How does a small protein grip a surface made largely of prolines, alanines and scattered polar groups? This site on bacterial endoribonuclease L-PSP offers a helix face and neighbouring loops, so a binder has to cover modest nonpolar patches while finding hydrogen-bond partners for the polar atoms between them.

Target sequence: MTERRLISTPAAPPAAGPYSQAVTAGNLVFVAGQLPLDLSGAVPEGVEAQTRQSLANVTAVLDAAGASAASVLKTTVFLKNMNDFAAMNAVYAEVFGTSLPARSTIEVARLPRDVLVEIECIALSGQA

Starting minibinder, 65 residues: SDENATPEERREVAALRREVERLYRERYGPGKEPSLALRVSLANAKSAAKRLRVLRAARRRVRQR

Structure prediction before any mutation:
Amino acid sequence: MTERRLISTPAAPPAAGPYSQAVTAGNLVFVAGQLPLDLSGAVPEGVEAQTRQSLANVTAVLDAAGASAASVLKTTVFLKNMNDFAAMNAVYAEVFGTSLPARSTIEVARLPRDVLVEIECIALSGQA
Amino acid sequence: SDENATPEERREVAALRREVERLYRERYGPGKEPSLALRVSLANAKSAAKRLRVLRAARRRVRQR
């Protein structure tokens, strides 16, 4: 039976509600959507800084789960405004330009804290 | 950009950053660098005051069980 585990790390912003930063099922890792909060809880200005922060938070959660950007299978990028795609994508490529996970990018009506971007992912942990 | 930080403020930021890095290594083991989330949070914090708030938050979190 595949063991379900909850991931919590102080290296990323805490979960602000009834969810975990990530959940694992065996070597599958499901990372909660990361808002671009810095560790003090502030949101930086602009979609480039926000994309960097969201991806840094994703990376910290992946590390805690024994995964990395290299072992990500799928990302989902939520944008408040699809006109921000190129700016988001340039930053995104710095993290995933080599590993090339599957990706969905969608425009949403609104994001928590009225942020410009949120990113979630599914990854493999360990040497899978 | 930390263009308006006094030398004292720069020293305070540097000292607290070293403390947070030490606590991180104590919790996670030798050779572990501070998380990318912390490094990006500091780069996005454009003043010494903002950097100190980030570092104090990080210190608080790394001390939690």

All structures and binding outcomes here come from computation, not measurement.

At the start, the binder's second helix lies against target R52, Q53, A56 and T59 and reaches the loop around target L39. Its first and third helices meet target P10. Each round makes substitutions in the reference, meaning the best binder so far.

## Round 1: position 37

Is A37E an upgrade? No, it is a large predicted downgrade. Binder A37 rests on target A56, and its backbone hydrogen-bonds to target Q53. The variant cannot be placed reliably, perhaps because glutamate brings a charge into a partly buried spot.

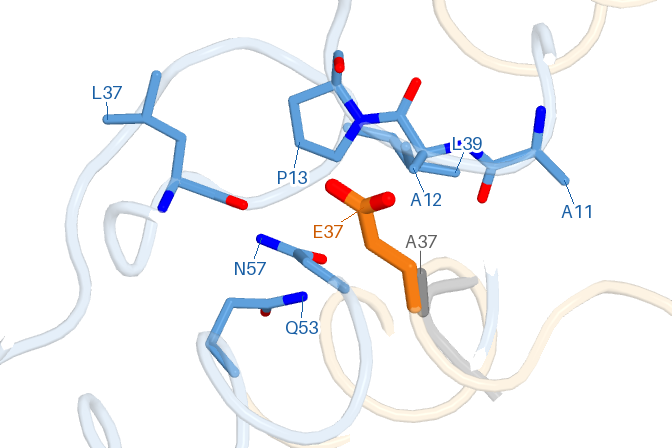
A37E overlaid on the earlier pose, with the old side chain gray, the new one orange, and target residues including L39, Q53 and N57 blue. Only one of the repeated predictions is pictured each time, with dashes for its possible hydrogen bonds; the description keeps to bonds found in a majority of the models.

## Round 2: position 36

How does L36E affect affinity? Predicted affinity falls sharply. Binder L36 covers target A56 and T59, whereas the glutamate variant has no dependable binding mode. Their methyl groups probably suit a hydrocarbon neighbour far better than a carboxylate.

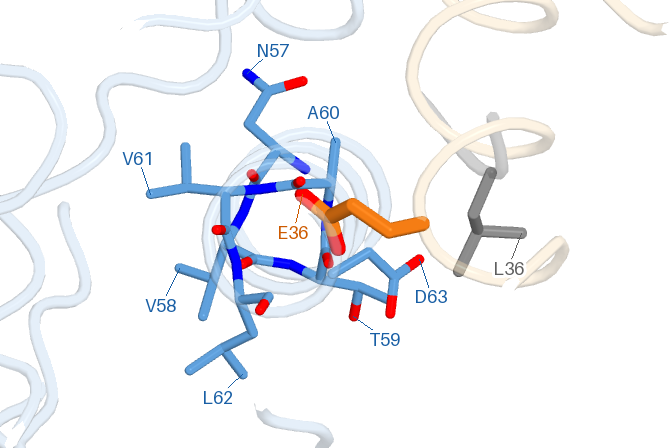
L36E overlaid on the earlier pose, near target T59, A60 and D63.

## Round 3: position 61

What's the likely effect of R61P? Likely a heavy loss in binding. R61, in the binder's third helix, lies against target P10 and P14. Proline lacks its reach and can distort a helix, either of which might explain why no convincing complex emerges.

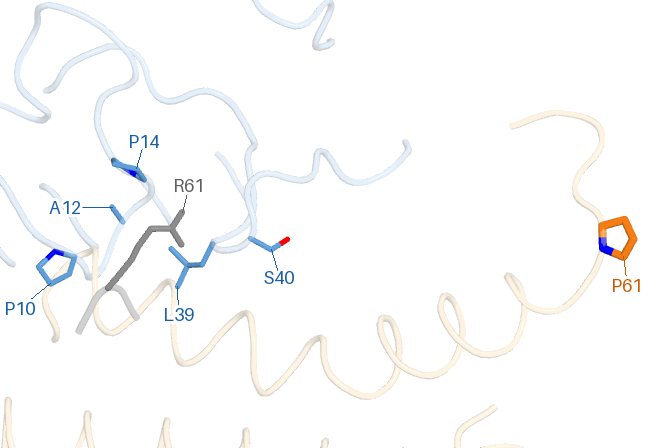
R61P overlaid on the earlier pose, near target P10, A12 and P14.

## Round 4: position 35

Would S35Y disrupt binding? Yes, severe disruption is predicted. Binder S35 hydrogen-bonds to the backbone of target A11. With tyrosine the placement becomes uncertain, and its ring may be too bulky beside that loop.

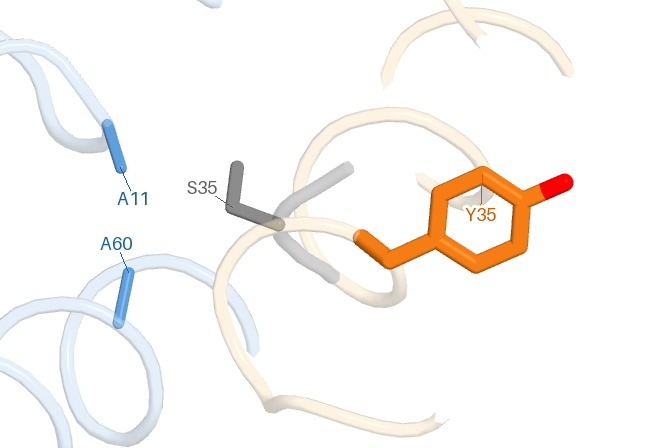
S35Y with target A11 and A60.

## Round 5: along the second helix

Is S35P+A37K+S41A favourable or unfavourable? Strongly unfavourable, by prediction. Besides altering the binder positions facing target A11 and A56, it removes the hydroxyl of binder S41, a residue that hydrogen-bonds to target Q53 and the L39 backbone. No trustworthy pose results, and the blame cannot be divided.

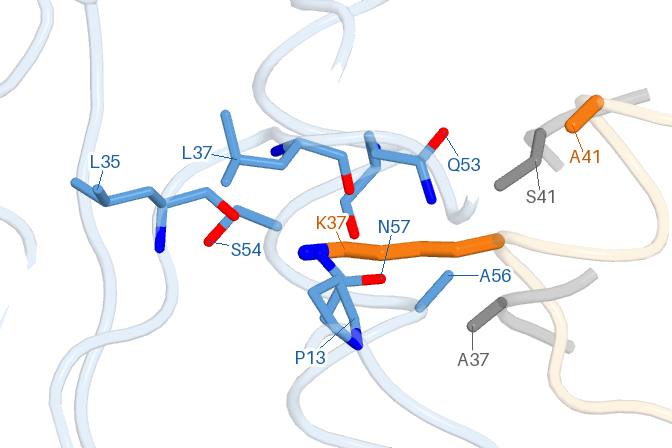
A37K and S41A overlaid on the earlier pose, near target Q53, A56 and N57.

## Round 6: position 57

Is A57S an upgrade? No, it is computed to be a steep downgrade. Binder A57 touches target S40, and the serine variant finds no clear fit. Burying an unpaired hydroxyl could be costly, but the contacts hardly explain so large an effect.

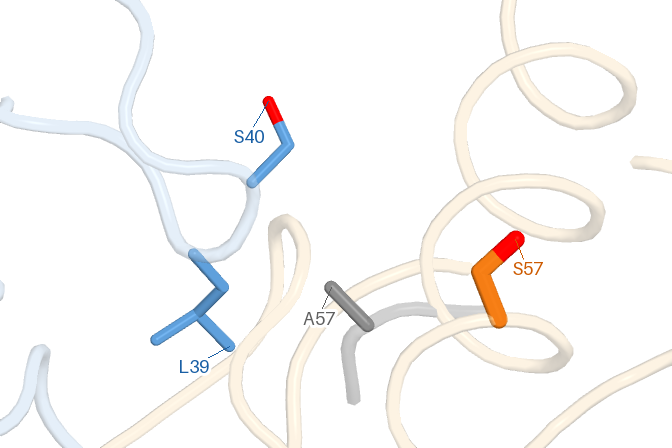
A57S overlaid on the earlier pose, beside target L39 and S40.

## Round 7: two charges and a tryptophan

What does A37E+S41K+V62W do to affinity? Modelled affinity drops greatly, leaving the new contacts unknown. Lysine replaces the compact hydrogen-bonding S41 of the binder, whose V62 only grazes target P10. A37E is damaging alone, so little can be concluded about its companions.

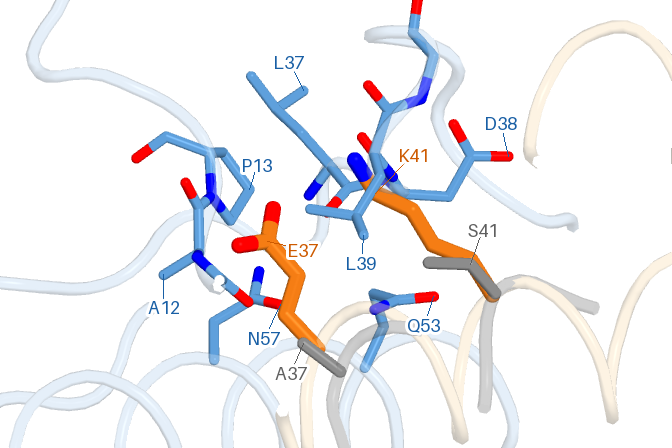
A37E and S41K overlaid on the earlier pose, near target D38, L39 and Q53.

## Round 8: branched side chains

What's the likely effect of R27I+L36I+L38V? Likely a major loss in binding. The original residues meet target P10, the A56 and T59 patch, and L39, respectively. The variant has no settled pose. All three replacements branch close to the backbone, so shape may matter as well as hydrophobicity.

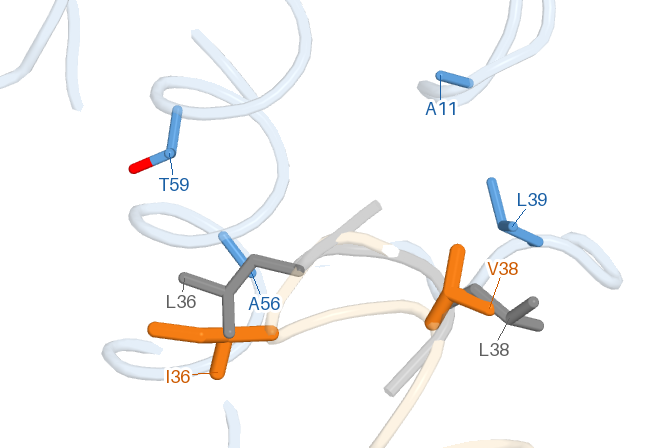
L36I and L38V overlaid on the earlier pose, near target L39, A56 and T59.

## Round 9: position 40

Would V40T disrupt binding? No, it enhances predicted binding and becomes the reference. Threonine resembles valine in shape and keeps its contacts with target R52, Q53 and A56, partly polar surroundings that may suit a hydroxyl. Elsewhere, binder Y28 gains contact with target A11 while binder S35 loses its hydrogen bond there, so the source of the gain is unclear.

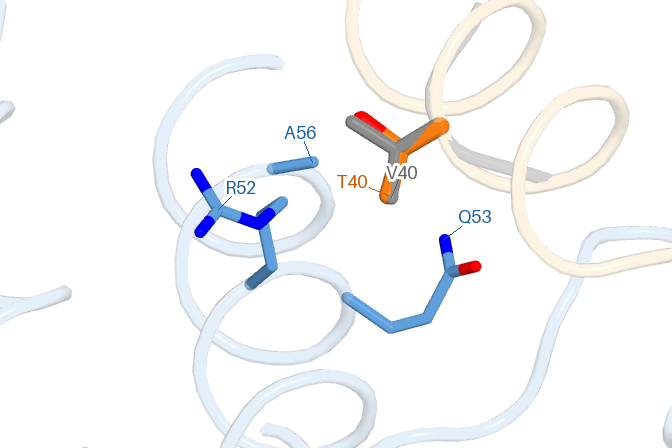
V40T with target R52, Q53 and A56.

## Round 10: across three helices

Is Y24M+K32G+A57E favourable or unfavourable? The prediction is very unfavourable, with no credible docked arrangement. Binder Y24 only brushes target P10, A11 and L39, as binder K32 does target D63. Glutamate facing target S40 is a plausible culprit given the A57S result, though it is not tested alone.

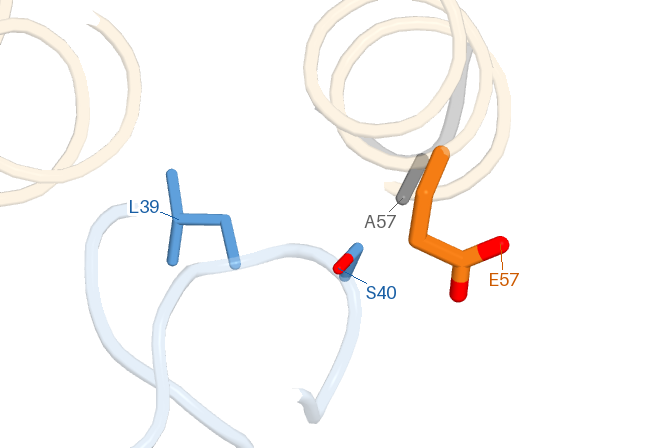
A57E with target L39 and S40.

## Round 11: glutamine at 40

Is T40Q an upgrade? No, more of a predicted sidegrade, so binder T40 stays. Glutamine meets the same target R52, Q53 and A56, while binder A37 shifts from target A56 to N57. Position 40 apparently has room for a longer polar side chain.

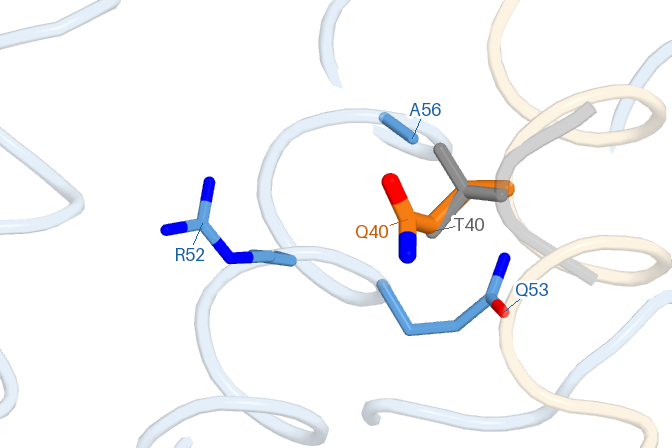
T40Q with target R52, Q53 and A56.

## Round 12: three polar positions

How does S41Y+N44L+R61M affect affinity? Computed affinity decreases steeply. In the reference, binder S41 and N44 hydrogen-bond to target Q53, and binder R61 to the backbone of target T9 and A12. Leucine and methionine cannot reproduce those side-chain bonds, and tyrosine moves the hydroxyl far outward, which together may explain why the pose becomes doubtful.

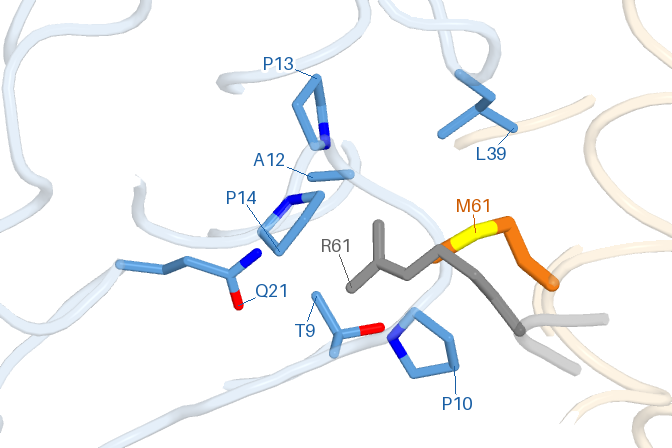
R61M with target T9, P10, A12 and P14.

## Round 13: serine at 37

What's the likely effect of A37S? Likely a large loss in binding. The methyl group facing target A56 gains a hydroxyl, and the binder no longer docks convincingly. Serine's polarity or weaker preference for helices could be responsible.

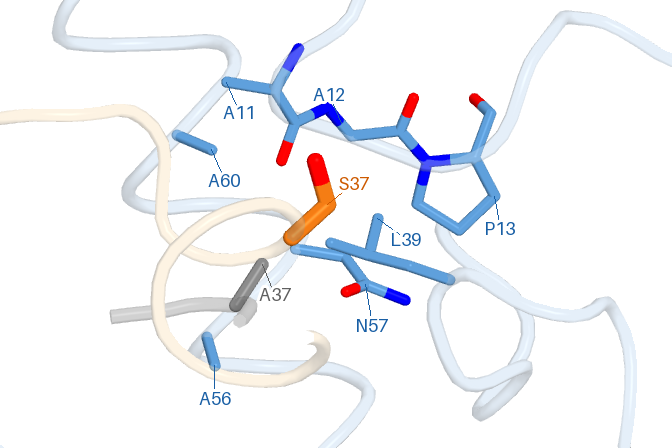
A37S overlaid on the earlier pose, near target A11, A56 and N57.

## Round 14: position 34

Would P34M disrupt binding? No, predicted binding looks undisturbed, and the reference stands. Binder P34 skims target A11, A60 and D63, while methionine makes no lasting contact. Binder S35 regains its bond to target A11, binder Y28 loses touch there, and binder A37 moves from target A56 to N57. These shifts may cancel out.

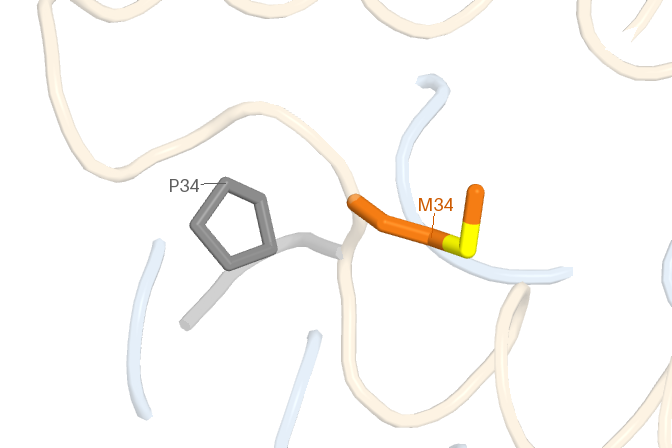
P34M with the old binder overlaid on the new pose and no target residue near enough to draw.

## Round 15: positions 32, 57 and 61

Is K32N+A57I+R61F favourable or unfavourable? It is modelled as highly unfavourable, with the complex unresolved. Binder K32 is peripheral, but isoleucine adds bulk against target S40, and phenylalanine cannot donate arginine's hydrogen bonds to target T9 and A12. Either could contribute.

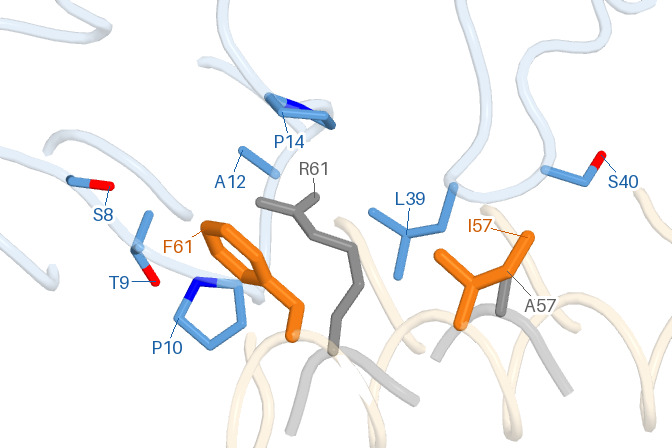
R61F and A57I with target T9, P10, A12, P14 and S40.

## Round 16: the loop and second helix

Is G31S+E33G+T40V an upgrade? Yes, a predicted upgrade, and all three enter the reference. The restored valine meets target R52, Q53 and A56 just as threonine does. Binder position 31 has no persistent contact before or after, and E33G removes a glancing approach to target T59, A60 and D63. Relieving repulsion from that aspartate might help, but the contacts do not establish a cause.

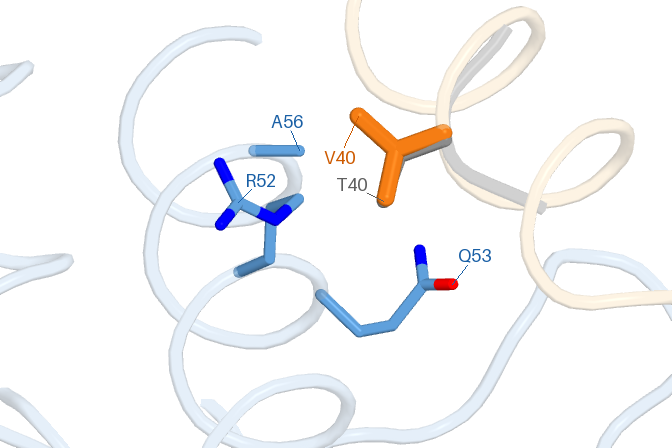
T40V with target R52, Q53 and A56.

## Round 17: phenylalanine at 36

What does L36F do to affinity? It has no discernible effect on predicted affinity, so leucine stays. The ring keeps the contacts with target A56 and T59 and extends to target V95. Reaching more nonpolar surface does not guarantee a gain.

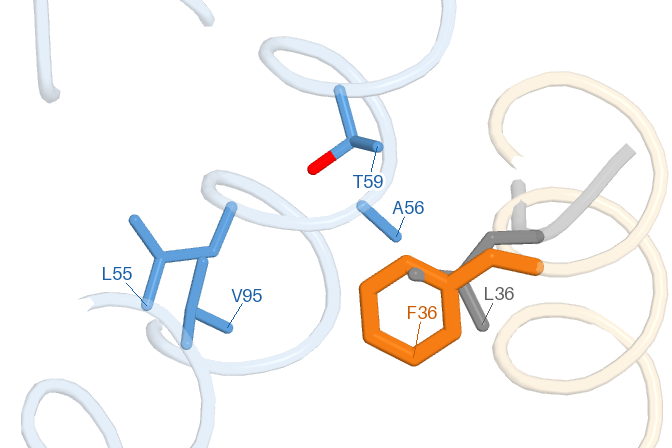
L36F with target L55, A56, T59 and V95.

## Round 18: tyrosine at 37

What's the likely effect of A37Y? Likely no real change, and alanine is kept. Binder A37 now touches the target only lightly, whereas tyrosine lies against target A11, A12, P13, L39 and N57. Binder V54 and A58 gain contact with target L39, and binder Q64 with target P10, but binder R27 and A57 lose theirs, suggesting an even trade. Since a ring fits in this reference, size alone seems a poor explanation for the glutamate and serine results.

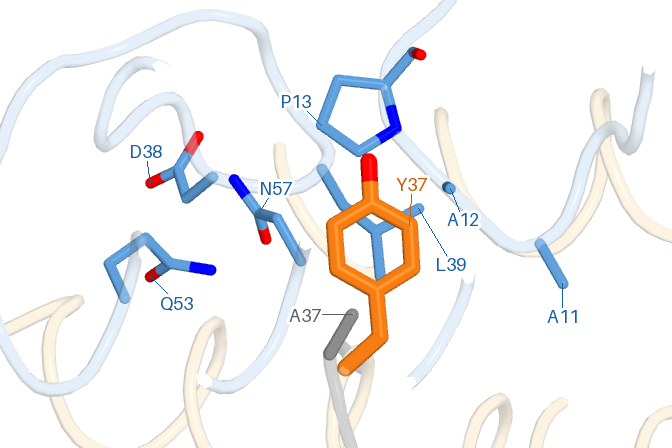
A37Y with target A11, A12, P13, L39 and N57.

## Round 19: positions 30, 35 and 36

Would P30N+S35A+L36F disrupt binding? No, it greatly enhances predicted binding and becomes the reference. Binder position 30 has no stable target contact in either form, S35A gives up the hydrogen bond to target A11, and phenylalanine again adds target V95 to A56 and T59. L36F alone is neutral, so the gain needs at least one of the other substitutions. Perhaps an altered loop or helix-favouring alanine seats the ring better.

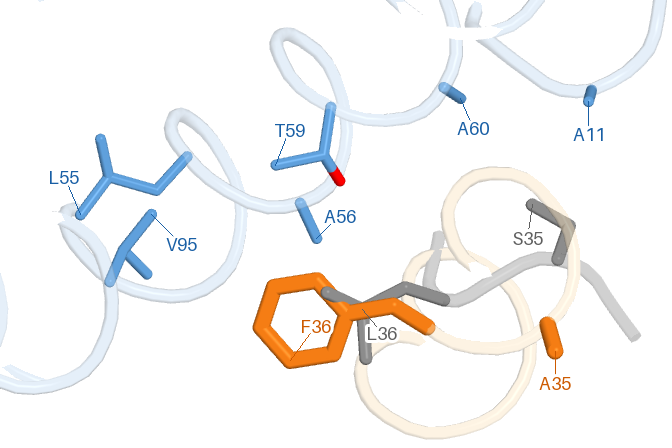
L36F and S35A with target A11, A56, T59 and V95.

## What this target wants

The best design overall carries P30N+G31S+E33G+S35A+L36F. It is predicted to bind far better than the start, with a confidently modelled interface.

Final sequence: SDENATPEERREVAALRREVERLYRERYGNSKGPAFALRVSLANAKSAAKRLRVLRAARRRVRQR

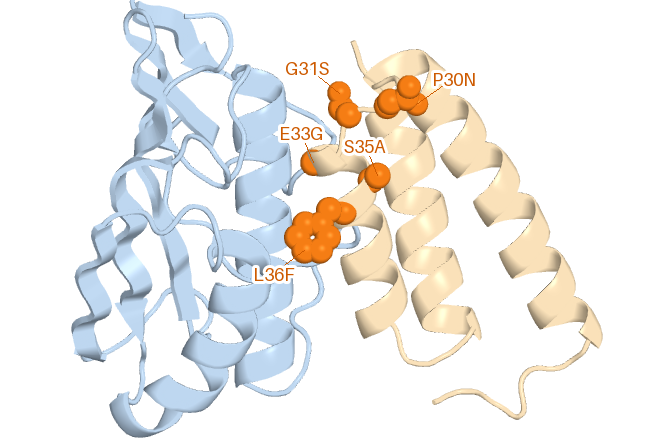
The final complex, with the target pale blue, the binder pale orange, and side chains that differ from the start as orange spheres.

The predictions favour a second helix that combines nonpolar cover with compact hydrogen-bonding groups. Binder position 36 suits leucine or phenylalanine against target A56 and T59, with the ring also reaching V95. Binder L38 covers target L39, and position 40 accepts valine, threonine or glutamine. Binder S41 and N44 both bond to target Q53 and look worth keeping, although neither is changed in isolation.

On the target's loops, the predictions favour a small alanine at binder position 57 against target S40, and arginine at 61, which ends up bonding to the backbone of target P10, A12 and L39. Binder R27 and Y28 cover target P10 and A11. The stretch from binder position 30 to 35 offers room for adjustment, and in the final model its S31 hydrogen-bonds to target D63.

The predictions argue against glutamate at binder position 36, glutamate or serine at 37, serine at 57, tyrosine at 35 and proline at 61. Beside this surface, even one added hydroxyl on an interface alanine can cost a great deal of predicted binding.